# A helical minibinder against a MarR-type protein

The target was an HTH MarR-type domain-containing protein from Pseudomonadota, a member of a family of helix-turn-helix transcriptional regulators. Its site was mostly helical and faced a 79-residue minibinder of three helices. All structures and binding effects described here were predicted by computer, and none was measured at the bench.

Target sequence: METNDPARLDDMLCFAVYSTGLAFNRLYKRLLDQLGLTYPQYIAILALAQKDGQSVSELGDQLFLESNTLTPLIKRLEAAGLVSRRRDSADERVVRVDLTERGRALLADLQCVPEEVAKAAGITLDQLHAMQDGLAALRTNLRAGE

Starting binder: MSVEELKAEIEAKFEKLLRVLDESKDPSKMLRESKEIAKEIQKLINELPEEAQEEYEEDKGDAAEIIEFGEAEEARAAQ

Co-folded model of the target and the binder:
Amino acid sequence: METNDPARLDDMLCFAVYSTGLAFNRLYKRLLDQLGLTYPQYIAILALAQKDGQSVSELGDQLFLESNTLTPLIKRLEAAGLVSRRRDSADERVVRVDLTERGRALLADLQCVPEEVAKAAGITLDQLHAMQDGLAALRTNLRAGE
Amino acid sequence: MSVEELKAEIEAKFEKLLRVLDESKDPSKMLRESKEIAKEIQKLINELPEEAQEEYEEDKGDAAEIIEFGEAEEARAAQ
Repeated sequence: METNDPARLDDMLCFAVYSTGLAFNRLYKRLLDQLGLTYPQYIAILALAQKDGQSVSELGDQLFLESNTLTPLIKRLEAAGLVSRRRDSADERVVRVDLTERGRALLADLQCVPEEVAKAAGITLDQLHAMQDGLAALRTNLRAGE
Repeated sequence: MSVEELKAEIEAKFEKLLRVLDESKDPSKMLRESKEIAKEIQKLINELPEEAQEEYEEDKGDAAEIIEFGEAEEARAAQ
């Protein structure tokens, strides 16, 4: 068994990160399909609920999505009546995104998602939040060498 | 095969993939088996109509990453 080899252990960490992400993606897909949302749509709505009126660039930075992925997603949310787009008054090249009243009403339906995720993961909601914080700190450290 | 049958088969392959990840005792074997399942997933997704493939865009990326990891393991084992 090569699991004690330092180079193999490092590879196994990378794979553990990817495979855990796979498991989360299957879970979120099951939960969000019932609500008619994809995961990127879900996190975009949550980001706007926290801070409305963000630019597409600001959303991309917050969500770790490139503009070419985010722009079609925003258009689909607008077509569904969940967000609206507008040009920034100071810089017309900047597009800002607002939740509509219908988009804000959807937030009530989304309240159950974090608890369902924690339940499926076999942890408490507090443990889920602590894990999220730990992962965010790790990601920040990894990106600091850019 | 119908769109619904393809989607069901894709989900079944993801369940099999997760079982390999959970149950494997040999990291090299786990990586090789997960690669082959991920290839099957990509093939099934590509058989979907174009509009249905959009639903699986992230899943295609996930499968591609697992394939790369398995190929890297096979390259190491060959040395």

In the starting model, binder side chains gathered around target C14, F15, Y18, L22 and A23. Beside this largely hydrophobic stripe, target R26 and K29 paired with binder carboxylates, while the binder's C-terminal end lay against the target's N-terminal region. Each step applied one or more swaps to the incumbent, the best binder up to that point.

## Around target F15 and the periphery

The first step combined Y56Q and F69N in helix 3, where binder Y56 had rested against target K29, and F69 against target C14 and F15. The variant ranked far worse than the start. It could not be placed reliably on the target. Losing aromatic packing was a plausible cause, though neither swap could be blamed separately.

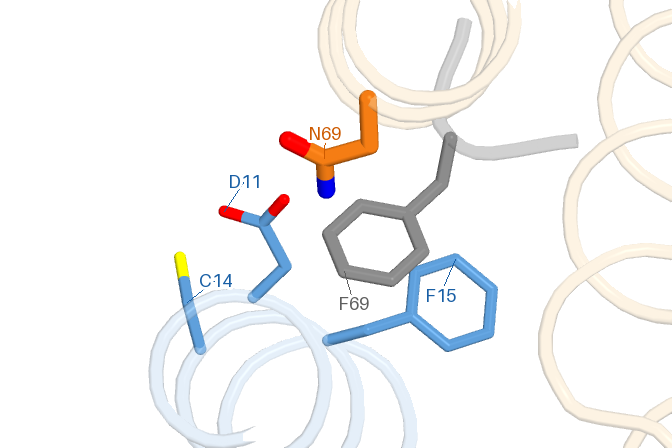
Binder F69N beside target D11, C14 and F15, with the old side chain in gray, the new one in orange and target residues in blue. In every panel, a dashed line is a polar contact in that particular model; the text goes by what most predictions agree on, which may be fewer bonds.

E4A removed a helix 1 glutamate that had no lasting contact with the target. The ranking was essentially unchanged, and the start remained the incumbent. Alanine found no partner either, as expected of a position outside the interface.

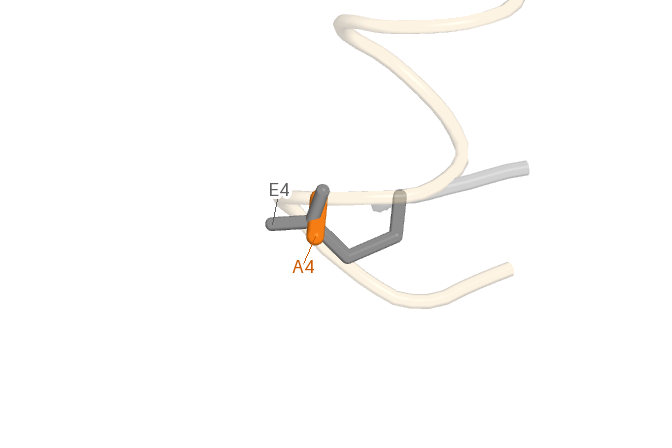
Binder E4A, with no target residue near enough to draw.

K25F put an aromatic ring in a binder loop, replacing a lysine that also lacked a steady target partner. This design underperformed in silico. Its placement was uncertain, and the contacts offered no explanation for the decline.

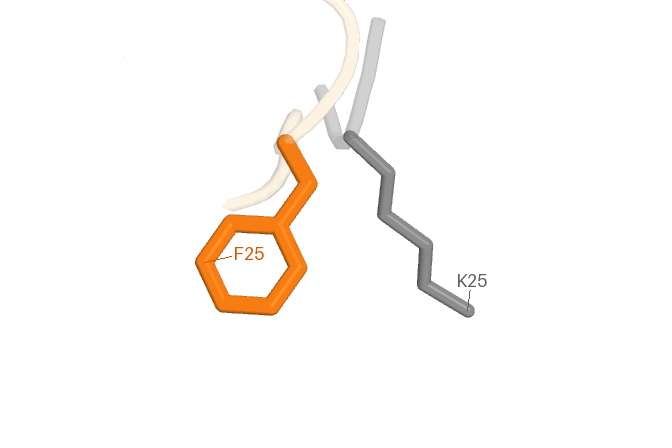
Binder K25F, with no target residue within drawing range.

In helix 3, I66R replaced an isoleucine that only grazed target F15 and L22. The result ranked far worse, and no dependable binding geometry emerged. Light as the original contact was, the position faced hydrophobic surface, where a long, charged side chain was probably hard to accommodate.

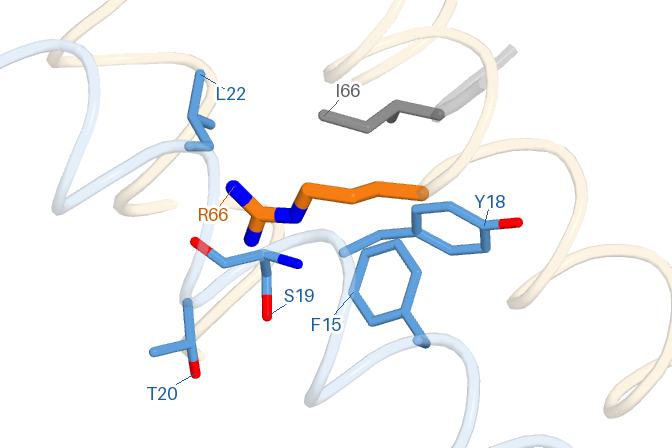
Binder I66R, laid onto the earlier design's pose, with target F15, Y18, S19, T20 and L22.

R76Y changed a binder arginine that formed a salt bridge with target D11 but sat near the like charge of target R8. It ranked level with the start and was not kept. The tyrosine hydrogen-bonded to target D5 and lay against target R8, so the new interactions may simply have offset the lost bridge.

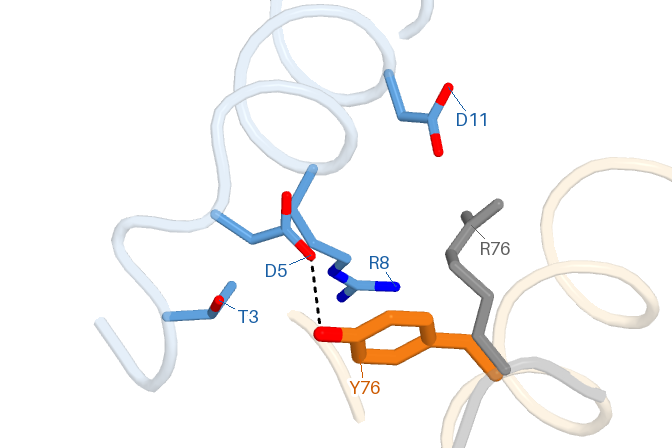
Binder R76Y among target T3, D5, R8 and D11.

## Facing target L22 and R26

Binder L18, in helix 1, sat against target L22 and A23, and the next step made it L18Y. The variant underperformed the start by a wide margin in silico. With no trustworthy pose to inspect, one could only infer that tyrosine was too bulky or too polar for the space.

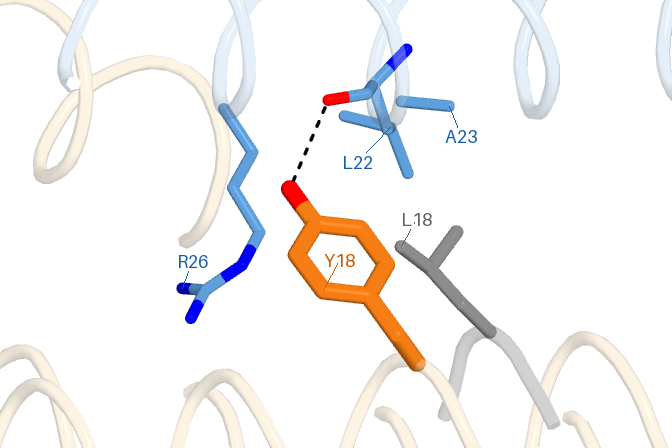
Binder L18Y opposite target L22, A23 and R26.

L18W exchanged the same leucine, with the same target neighbors, for tryptophan. This too ranked far worse, leaving the complex poorly defined. Taken together, the two swaps suggested that the helices approached too closely near the small target A23 to admit a large ring.

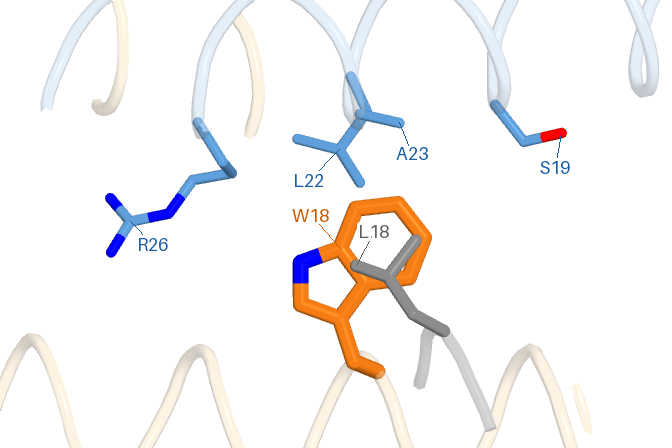
Binder L18W with target S19, L22, A23 and R26.

One turn away, F14L replaced a binder phenylalanine that leaned on target L22 and R26. It ranked worse, so the start stayed in place. The model gave no reliable arrangement, but leucine probably covered less of target L22 and the arginine side chain than the flat ring had.

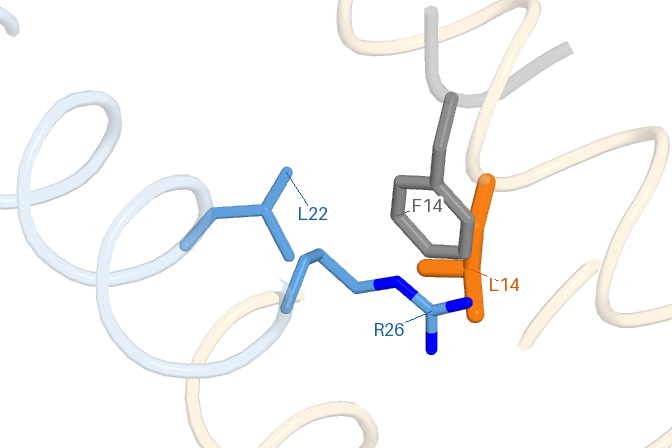
Binder F14L next to target L22 and R26.

D62P put proline into helix 3, where the aspartate had touched target L22 and hydrogen-bonded to target N25. The design outperformed the start in silico and became the incumbent. Proline kept the L22 contact and gave up the hydrogen bond, while binder E11 gained a salt bridge to target K29. Proline often disrupts helices, but here a compact, uncharged ring may have suited the hydrophobic surface better than a carboxylate.

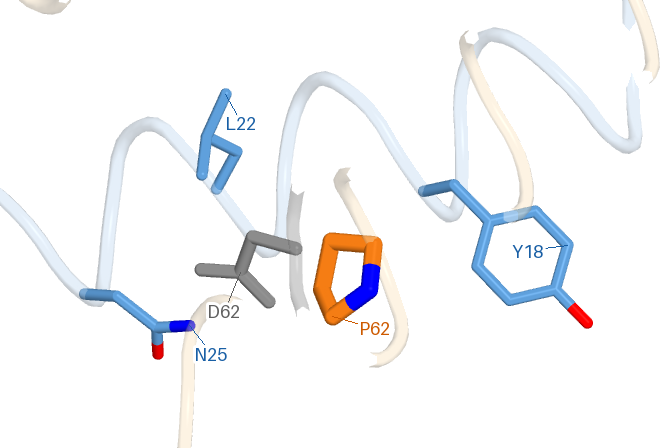
Binder D62P beside target Y18, L22 and N25.

On that background, E11D shortened the binder glutamate that now bridged target R26 and K29. The ranking hardly moved, and glutamate was retained. Aspartate preserved both salt bridges and the packing against target K29, suggesting that either length could deliver the charge.

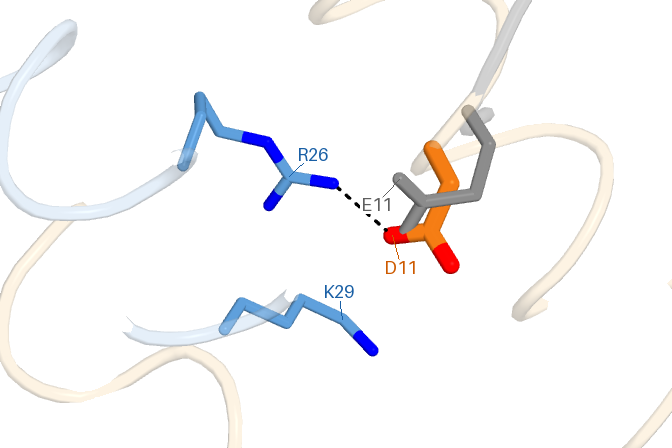
Binder E11D facing target R26 and K29.

## The surface around target P40

E57I and E58F came together in helix 3. In the incumbent, E57 had no persistent target contact, and E58 made a backbone hydrogen bond to target N25. The pair ranked far better and was carried forward with D62P.

Binder I57 reached target P40, L65 and T69, while F58 kept the backbone hydrogen bond and settled against target Y39, P40, I43 and L65. Nonpolar side chains now covered a largely nonpolar patch, where burying glutamates would have been costly. That was the likely source of the gain, although the share belonging to each swap remained unknown.

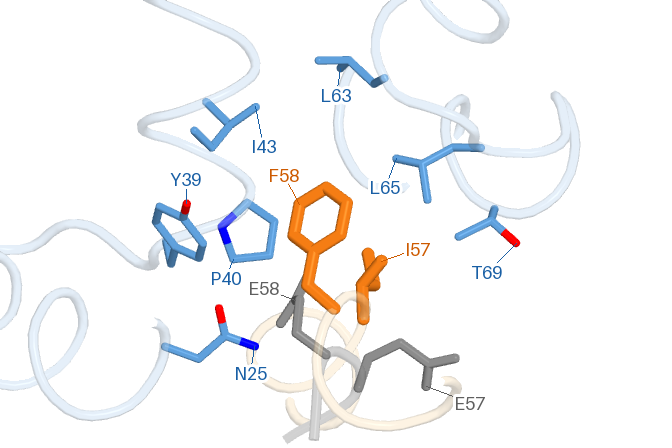
Binder E57I and E58F with target N25, Y39, P40, I43, L63, L65 and T69.

## Helix 1 along target F15 to A23

L21I altered the branching of a binder leucine lying against target F15 and S19. It outperformed the incumbent in silico and took its place. Isoleucine touched the same two residues, so the contacts did not explain the gain, though a closer fit of shape was possible.

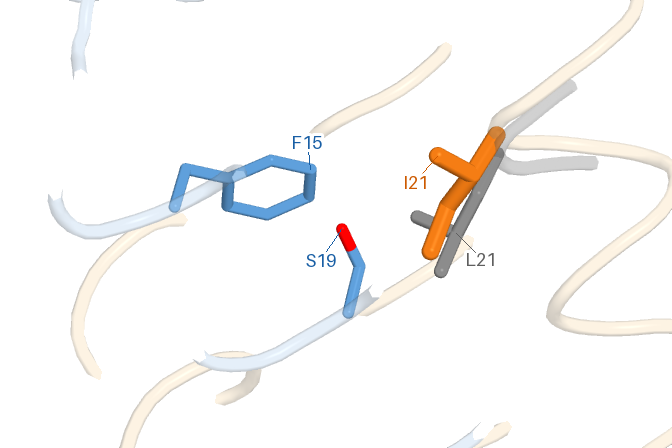
Binder L21I against target F15 and S19.

The next step paired L17F with L18K. By then binder L17 only brushed target L22, and L18 rested on target A23. The combination ranked far worse and was dropped. Binder F17 made fuller contact with target L22, but K18 held no steady contact, and I21 lost its packing against target S19. Lysine in a hydrophobic seat was a reasonable suspect, given the earlier sensitivity of position 18, but crowding by the new phenylalanine could not be excluded.

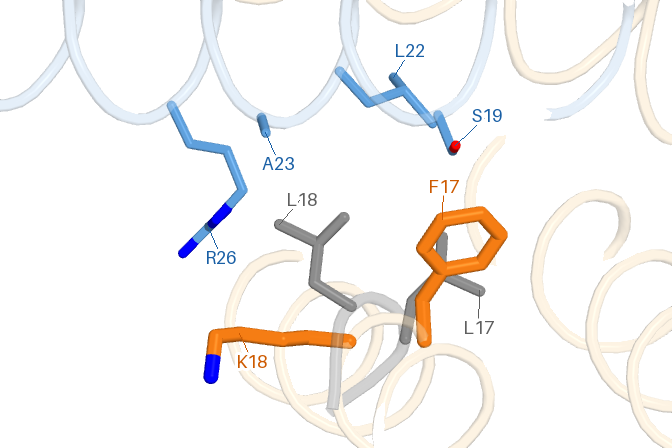
Binder L17F and L18K near target S19, L22, A23 and R26.

## Helix 3 from the target's N-terminal region to P40

A72K lengthened a binder residue that had no regular contact with the target. The variant ranked about the same, and alanine stayed. Lysine formed a salt bridge with target D11, but such peripheral pairs often gain little in competition with water, and binder R76 also came near the positive charge of target R8.

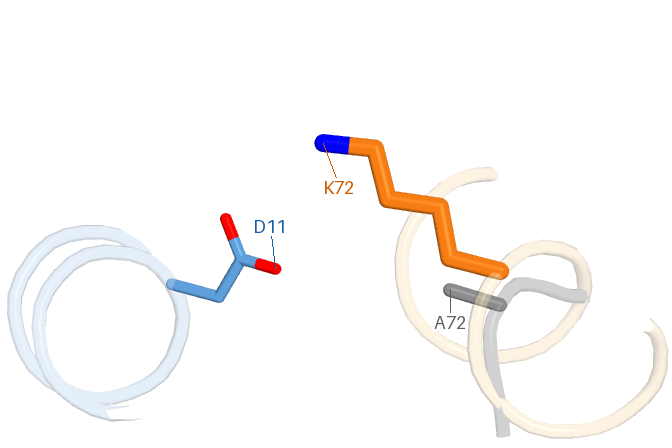
Binder A72K beside target D11.

E73V removed a binder carboxylate that sat close to the similarly charged target D5. No real change in rank followed, and the swap was not adopted. Valine made only glancing contact with target P6, and the repulsion it relieved had presumably been weak.

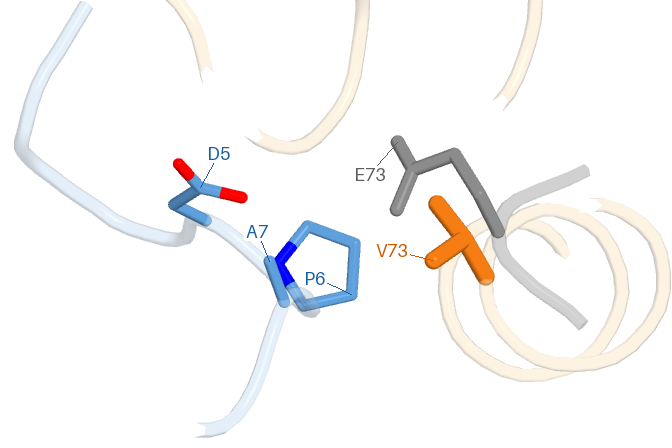
Binder E73V near target D5, P6 and A7.

I57L changed the branching of the binder isoleucine that contacted target P40 and T69 in the incumbent. The two designs ranked on a par, so isoleucine remained. Leucine met both residues as well as target L65, suggesting that this patch accepted either aliphatic shape.

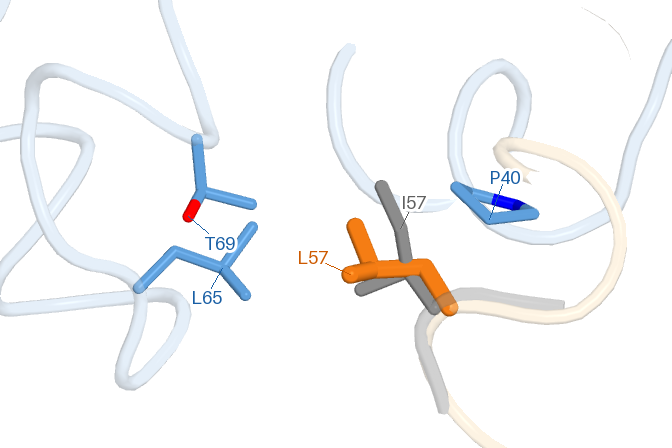
Binder I57L with target P40, L65 and T69.

## The whole interface

The best design carried L21I, E57I, E58F and D62P. It ranked far better than the start, and its interface was predicted with confidence.

Final binder: MSVEELKAEIEAKFEKLLRVIDESKDPSKMLRESKEIAKEIQKLINELPEEAQEEYIFDKGPAAEIIEFGEAEEARAAQ

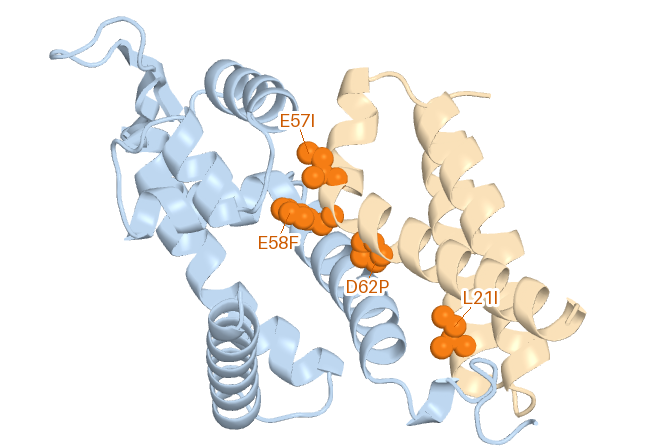
The final complex, with the target in pale blue, the binder in pale orange and side chains that differ from the start as orange spheres.

The predictions favored a binder that covered two hydrophobic areas of the target. Along the stripe from target C14 to A23, they preferred binder phenylalanine at 14, leucine at 18, isoleucine at 21 and 66, and proline over aspartate at 62. Binder F69 also packed there, though it was only ever changed together with Y56. On the patch around target Y39, P40 and L65, they favored an aliphatic residue at binder 57 together with phenylalanine at 58.

Binder acids at 11, 55 and 59 complemented target R26 and K29, with either glutamate or aspartate serving at 11. Changing the charge at binder 4, 72, 73 or 76 made little predicted difference. The models argued against large rings at binder 18, the F17 and K18 combination, arginine at 66, leucine at 14, phenylalanine in the loop at 25, and replacing both Y56 and F69 with polar amides. Overall, they favored well-fitted nonpolar side chains on both hydrophobic areas, with acidic residues facing the target's neighboring basic ones.